The target is the bacterial transcriptional repressor NrdR.

Target sequence: MRCPFCGHEDSQVKDSRPTEDGAAIRRRRQCEGCAARFTTFERIQLRDLTVIKSEGGGTKREAFDRDKLLRSVSIAARKRPIDAVMLEKLVSGIQRRLETTGETEVSSKRIGEMVMDGLKGLDSVAYIRFASVYRDFSEAKDFEDFAGSVEEVGRG

Starting binder sequence: QESEEERERRRRLLKKMLRFFAISMKIFFESGADEEDIKEFIEHFMLYVEKFGDSEEIKELAEMLEKMKKMDKEELKEELKVIKAMIDEL

A model of the two together, with the target as the first chain:
């Protein structure tokens, strides 16, 4: 593993523990070249996934970024009584579902819908926060659909 | 006729926006969200209100939301009653 500080390729693993959701192994490393310490995560990746965004009359492609998705969900869940392990499990479950479809490309809209479905069952505030940032309400119909979903949560 | 049709469309949109806002505020209150979380939601909602144009009704809603950002929880609950009455009139 190349050291992010000095570029030396050898490091010693000082500690290995599964993450709280069990989906990865967290390894604490020390560079043999400069003695710097850093952490690595070892995750199963069944395939490479490409995210497709349709915006502004064009199509954009970017690699699926698990950490980006987890950050977005974590921001929506801040100050809410949601265990960090639950968020890790949600993101890992979404990634696994996408990886097992046999498709290499997935729309950002589908990913957002999967997150919203998961959050709807966990916390209404986190759901509304995520949906309000993630959805593009460029038309009245999009807004009406979102309002209907919020009404369903409000009944509970 | 075009002007009347556009006005009806904007009125319908305004009603949907206010209804969404009222339901979301109810959920926030019932879920124990603190004032900072509620004010942040109001801030995001204002961005959506501004996307739908600059009609007098939209400007009035934006001004009301701006005042609501400065209210405490109890004041917000009273203001929500005003919003519910506005929805009923639309």
């Amino acid at each position: 593993m190349r050291c992010p500080f000095c570029g030396h390729e050898d490091s010693q693993v000082k500690d290995s523990r599964p993450t709280e959701d069990g989906a990865a192994i967290r390894r604490r490393r020390q560079c043999e070249g400069c003695a710097a310490r850093f952490t690595t995560f070892e995750r199963i990746q069944l395939r490479d996934l490409t995210v497709i965004k349709s915006e502004g009359g064009g199509t954009k492609r970017e690699a699926f970024d698990r950490d980006k998705l987890l950050r977005s969900v974590s921001i929506a869940a801040r100050k809410r009584p949601i265990d960090a392990v639950m968020l890790e499990k949600l993101v890992s479950g979404i990634q696994r579902r996408l990886e097992t479809t046999g498709e290499t490309e997935v729309s950002s809209k589908r990913i957002g819908e999967m997150v919203m479905d998961g959050l709807k069952g966990l916390d209404s505030v986190a759901y509304i926060r995520f949906a309000s940032v993630y959805r593009d309400f460029s038309e009245a119909k999009d807004f009406e659909d979102f309002a209907g979903s919020v009404e369903e949560v409000g009944r509970g | 006729q075009e002007s009347e049709e556009e006005r009806e469309r904007r009125r319908r949109l305004l009603k949907k926006m206010l209804r969404f806002f009222a339901i979301s505020m109810k959920i926030f209150f019932e879920s124990g969200a603190d004032e900072e979380d509620i004010k942040e939601f109001i801030e995001h909602f204002m961005l959506y209100v501004e996307k739908f144009g600059d009609s007098e009704e939209i400007k009035e809603l934006a001004e009301m939301l701006e005042k609501m950002k400065k209210m405490d929880k109890e004041e917000l609950k009273e203001e929500l009653k005003v919003i519910k009455a506005m929805i009923d009139e639309l």

All structures and changes in binding described here were computed, and none was observed in an experiment.

The first step, F45L in the binder's second helix, left predicted affinity about where it was. F45 had rested against the target's F143. Leucine is greasy but lacks the ring, and because the variant could not be placed reliably, its contacts remained unknown. The starting design stayed the incumbent.

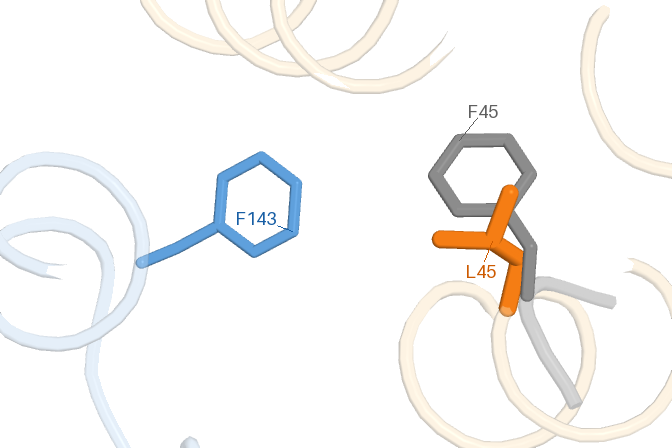
F45L beside target F143, with the old side chain in gray, the new one in orange and target residues in blue. Throughout, dashed lines are the polar contacts of just the one model drawn; the discussion ignores those that don't recur across predictions.

Further along that helix, F52M was neither favored nor disfavored by the calculation. The phenylalanine had lain against target E139. How the more flexible methionine sat was uncertain, and the mutation was dropped.

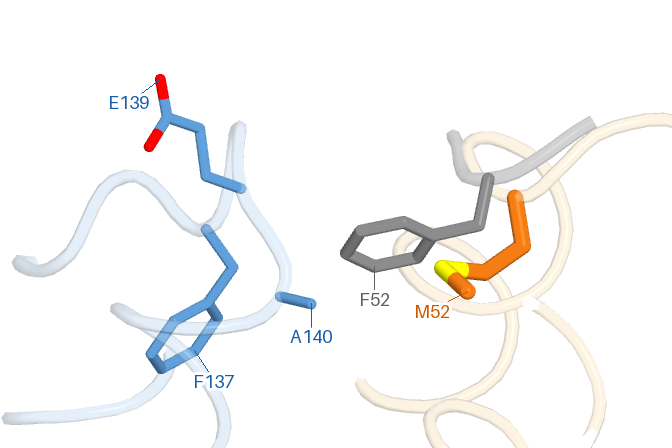
F52M, laid onto the earlier design's pose, near target F137, E139 and A140.

With F52V, predicted affinity again held steady. The short valine lost the contact with target E139 and found no lasting replacement, suggesting that the ring had contributed little. The incumbent stood.

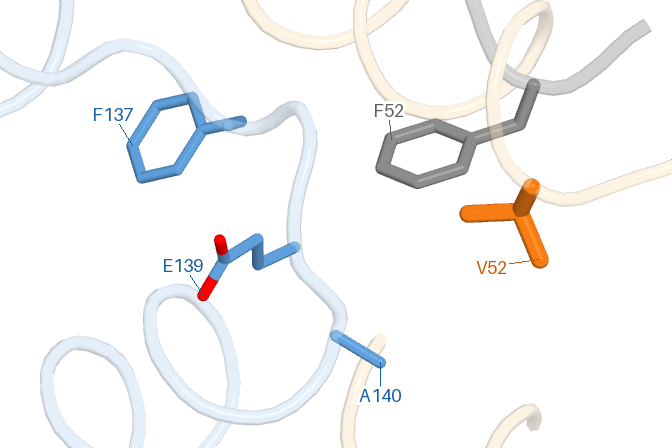
F52V near target F137, E139 and A140.

D37Y, early in the second helix, made no clear difference to the modelled interface. The aspartate had formed salt bridges with target K79 and R129. Tyrosine instead hydrogen-bonded to R129 and the backbone of A76 and R78, and lay against R78, R80, V125 and R129. These contacts may only have repaid the lost charge pairing, and D37 was retained.

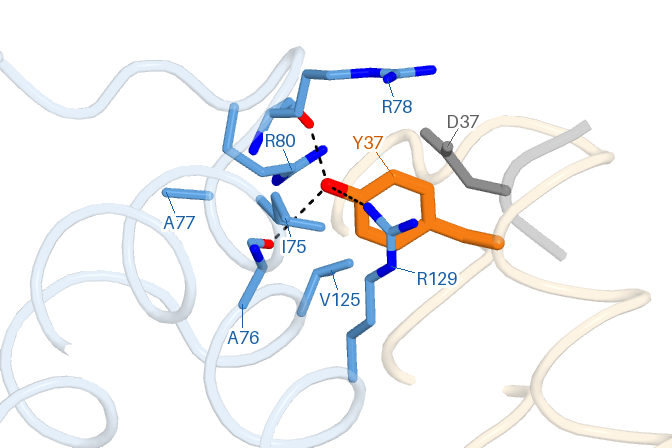
D37Y among target A76, R78, R80, V125 and R129.

Predicted affinity was essentially unchanged by Y48S, also in the second helix. Tyrosine had touched target S132 and F137 and hydrogen-bonded to the S132 backbone, whereas serine only grazed F137. New contacts from binder L13 to F143 and from binder F52 to S138 perhaps compensated. Serine was not adopted.

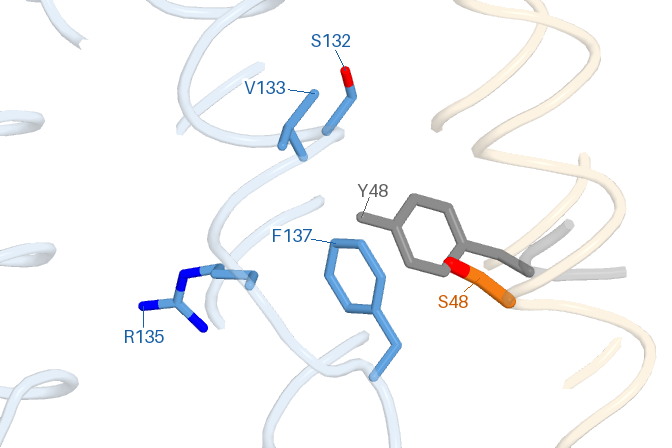
Y48S near target S132, V133, R135 and F137.

The next step combined F20A and S31K in the first helix, and predicted affinity rose. F20 had contacted target F143, F146, A147 and V150; alanine reached only F146 and A147. K31 kept the serine's backbone hydrogen bond to R80 and added contact with V125, while binder F41 now met F146. Removing a bulky ring may have let the helices settle differently, and lysine's long stem suits a valine neighbor, but neither mutation was tested alone. The pair became the incumbent.

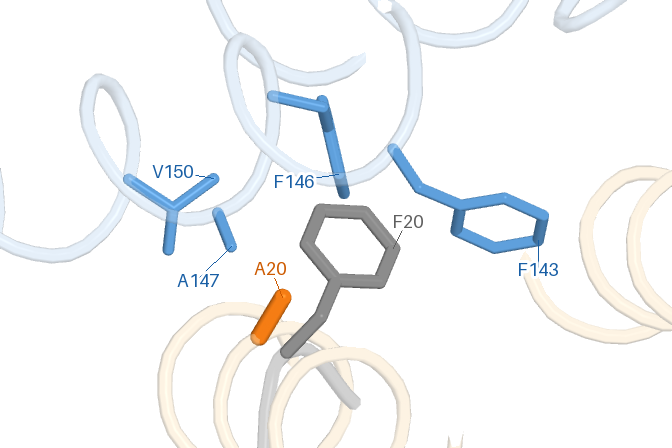
F20A beside target F143, F146, A147 and V150.

H44N, midway along the second helix, left the modelled interface no better or worse. Histidine had only brushed target S132 and V133. The smaller, polar asparagine settled against S132, evidently to little effect, and was not kept.

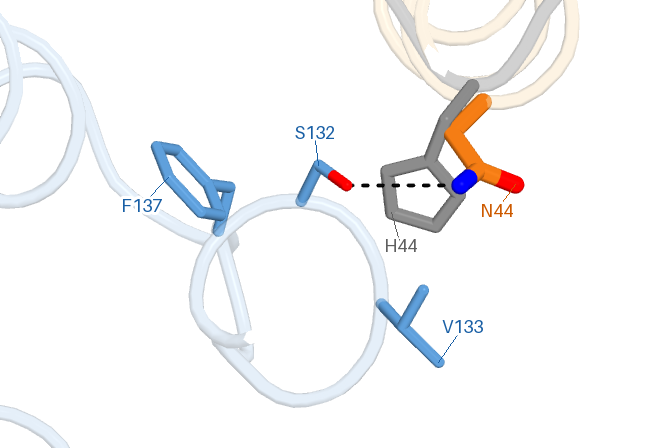
H44N near target S132, V133 and F137.

The calculation was similarly indifferent to D34E, in the loop between the first two helices. Glutamate preserved the salt bridge to target K79 and also lay against that lysine. The charge pairing apparently worked at either length, and D34 remained.

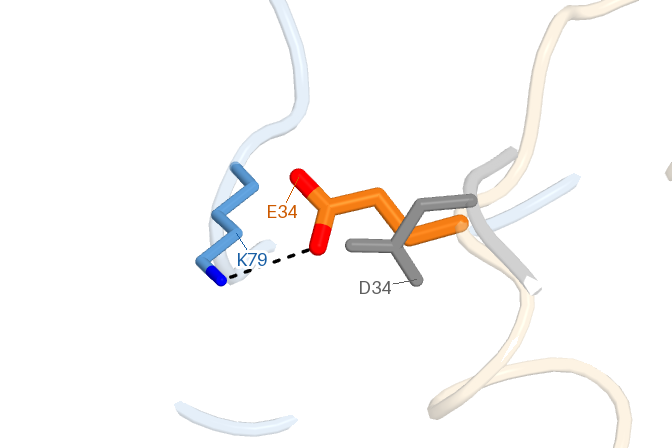
D34E beside target K79.

Predicted affinity scarcely moved with F52E. In this incumbent, F52 touched target A140 and F143. Glutamate made no persistent contact, and binder A20 lost touch with F146. The mutation was set aside, though position 52 had now tolerated even a charge.

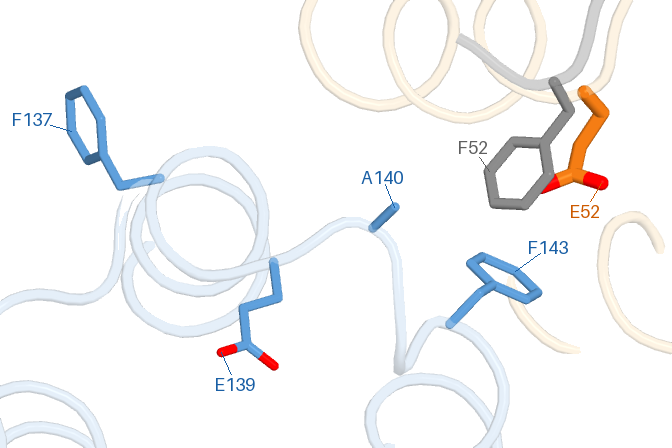
F52E near target F137, E139, A140 and F143.

E40D and F41G, made together in the second helix, were expected to reduce affinity. E40 had formed a salt bridge with target R78, and F41 had lain against I128, S132 and F146. The variant's placement was unreliable, so any explanation is tentative: glycine removes a hydrophobic side chain and tends to destabilize helices, while the shorter aspartate might reach R78 less easily. Both were discarded.

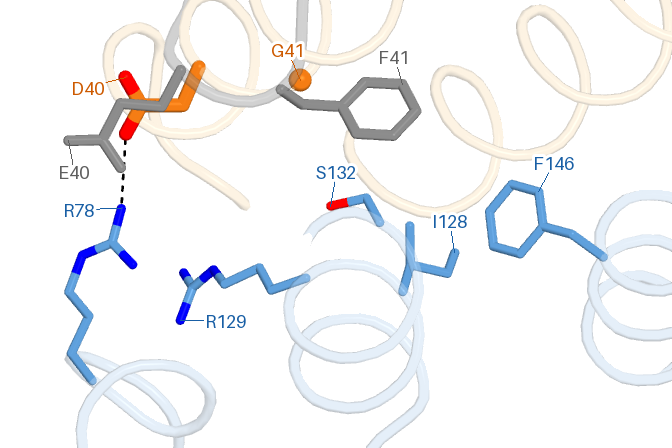
F41G and E40D near target R78, I128, R129, S132 and F146.

K51R, late in the second helix, had little effect on predicted affinity. Arginine kept the lysine's hydrogen bond to the backbone of target D136 and added a salt bridge to that residue, while binder F52 lost contact with A140. Exposed salt bridges often yield little because water competes for them, which may have applied here. K51 stayed.

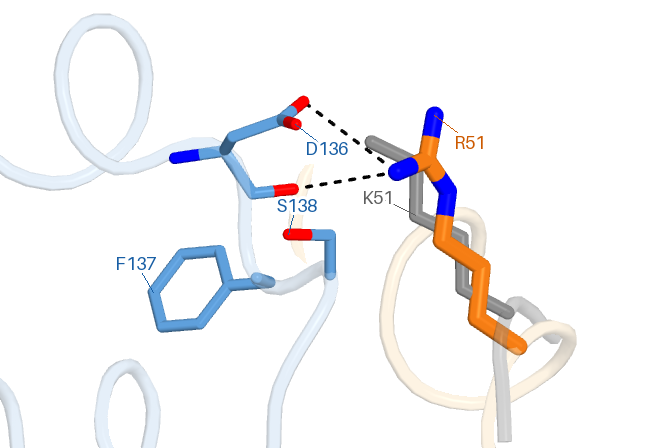
K51R near target D136, F137 and S138.

Returning to position 44, H44F was rated level with the incumbent by the calculation. The ring reached target S132 and F137, where histidine had made only glancing contact with the target. Elsewhere, contacts were both gained and lost, with binder A20 trading F146 for F143, and the mutation was not carried forward.

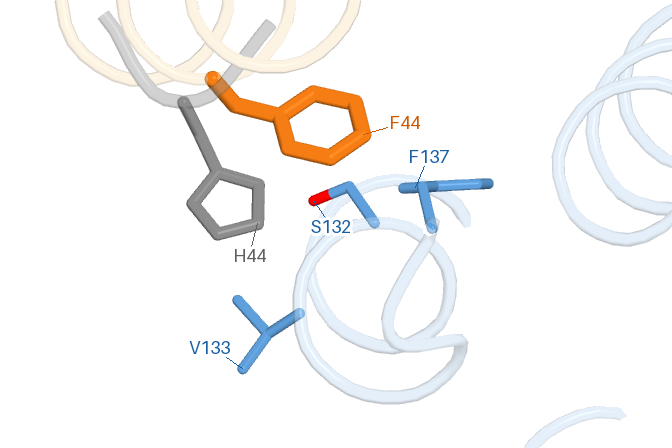
H44F near target S132, V133 and F137.

When K31I was paired with Y48W, the modelled interface deteriorated. K31 had engaged target R80 and V125, and Y48 now lay against F137 and F143. No trustworthy arrangement emerged for the variant. Isoleucine gives up lysine's reach and charge, and tryptophan may have been too broad for its site, but their effects could not be separated. The incumbent was kept.

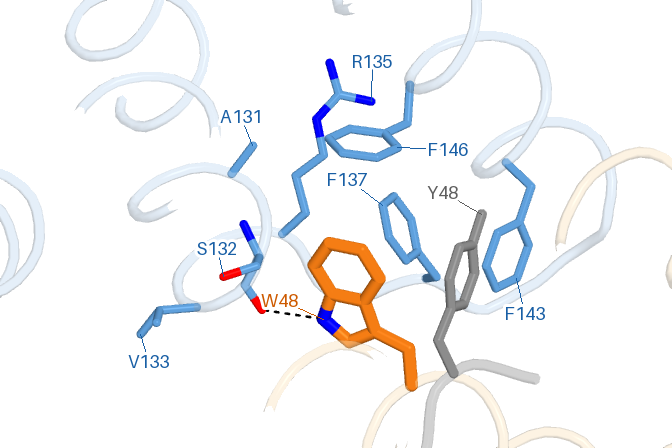
Y48W among target S132, V133, R135, F137 and F143.

With F41D and K51F together, predicted affinity fell sharply. The incumbent's F41 had contacted target I128, S132 and F146, and its K51 had hydrogen-bonded to the D136 backbone, which a phenylalanine side chain cannot do. The new geometry was uncertain, but a charge facing I128 and F146 would plausibly be costly. Both steps that removed F41 had fared poorly, although each included another mutation. This pair was also rejected.

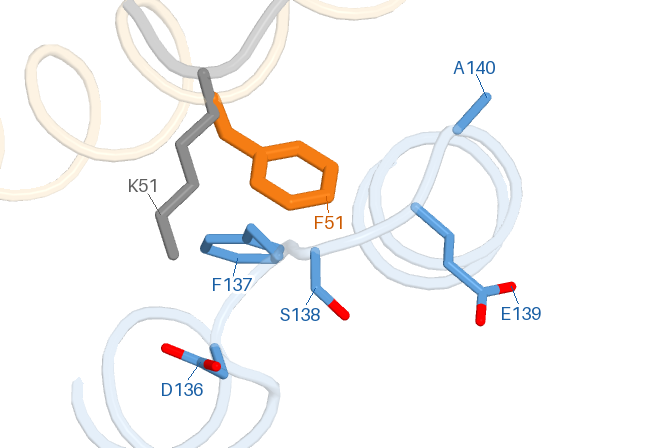
K51F, laid onto the earlier design's pose, near target D136, F137, S138 and E139.

H44L produced no appreciable shift in predicted affinity. Leucine made firmer contact with target S132 than histidine had, and binder L13 replaced F52 against A140. Polar, aromatic and aliphatic replacements had all fared alike, suggesting that position 44 was permissive. Histidine stayed.

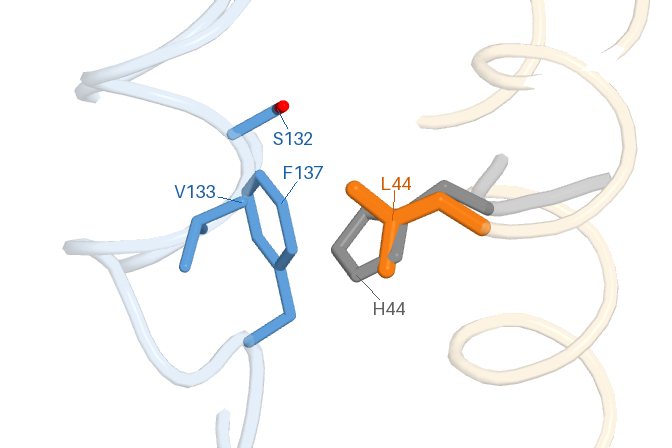
H44L near target S132, V133 and F137.

Trimming a side chain in each of the first two helices, with L13A and F52L, was neutral in the calculation. L13 had only skimmed target A140 and F143, and alanine merely skimmed E144. L52 did not maintain the ring's contacts with A140 and F143. Both positions seemed peripheral, and the incumbent was unchanged.

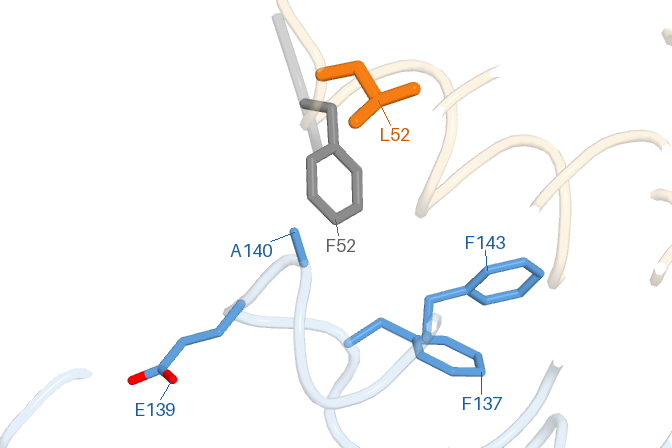
F52L near target F137, E139, A140 and F143.

I27V, in the first helix, was favored by the calculation. Isoleucine had touched target I128 and V153; valine kept I128 and met S124 instead of V153. A slightly smaller hydrophobic group may have fitted more comfortably, though the contacts alone did not explain the gain. This variant became the incumbent.

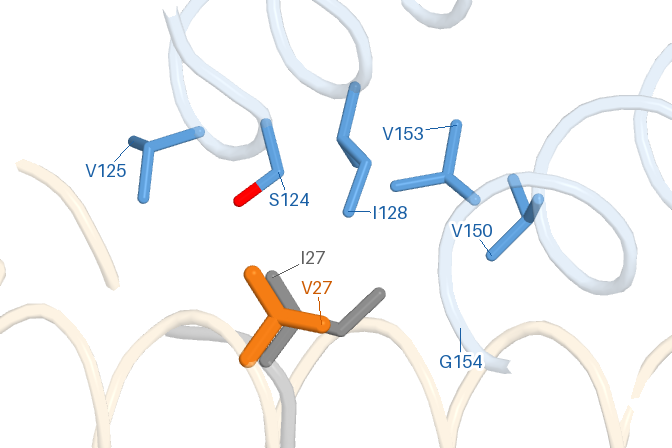
I27V among target S124, V125, I128 and V153.

Predicted affinity was much higher with Y48R, which was kept. Arginine preserved the tyrosine's contacts with target F137 and F143 and added hydrogen bonds to the backbone of S132, V133 and R135, where a target helix gives way to a loop. Nearby, binder D34 drew against K79 as D37 lost its salt bridge to that residue. Helix ends expose carbonyl oxygens, and arginine probably suited these while its long stem lay against the aromatic rings. Serine, tyrosine and tryptophan cannot offer that combination of reach, positive charge and multiple donors.

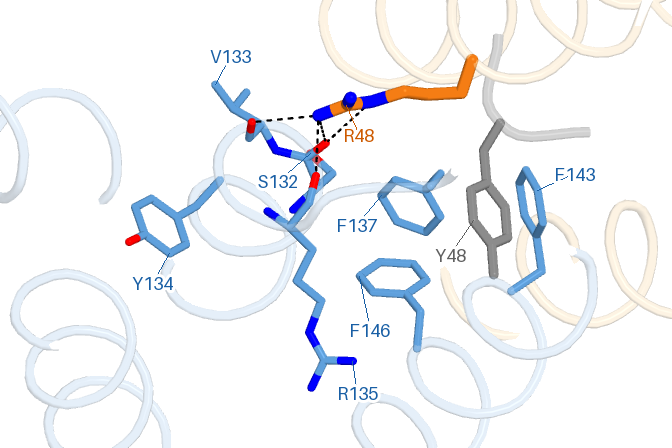
Y48R among target S132, V133, R135, F137 and F143.

The best design overall carried F20A, I27V, S31K and Y48R. Its predicted affinity was far higher than that of the starting binder, and its interface was modelled with confidence.

Final binder sequence: QESEEERERRRRLLKKMLRAFAISMKVFFEKGADEEDIKEFIEHFMLRVEKFGDSEEIKELAEMLEKMKKMDKEELKEELKVIKAMIDEL

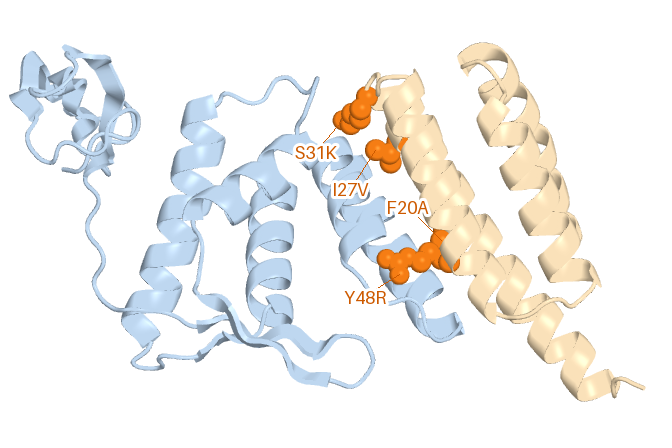
The final complex, with the target in pale blue, the binder in pale orange and side chains that differ from the start as orange spheres.

Against NrdR, the predictions favored a hydrophobic center with well-placed polar groups around it. Binder M17, A20, I23, V27, F28, F41 and F45 covered the target surface formed by V125, I128, F143, F146, A147 and V150. The clearest single preference was arginine at binder position 48, facing the backbone of target S132, V133 and R135. Valine was preferred to isoleucine at 27, and alanine at 20 was favored together with lysine at 31. Acidic binder residues at 34, 36, 37 and 40 complemented the target's basic R78, K79 and R129, although tyrosine served about as well at 37.

The predictions argued against glycine or aspartate at binder position 41, and against combining isoleucine at 31 with tryptophan at 48, with the caution that these verdicts all came from double mutations. Positions 44 and 52 accepted varied side chains without predicted benefit, and extra contacts alone did not reliably improve the modelled interface.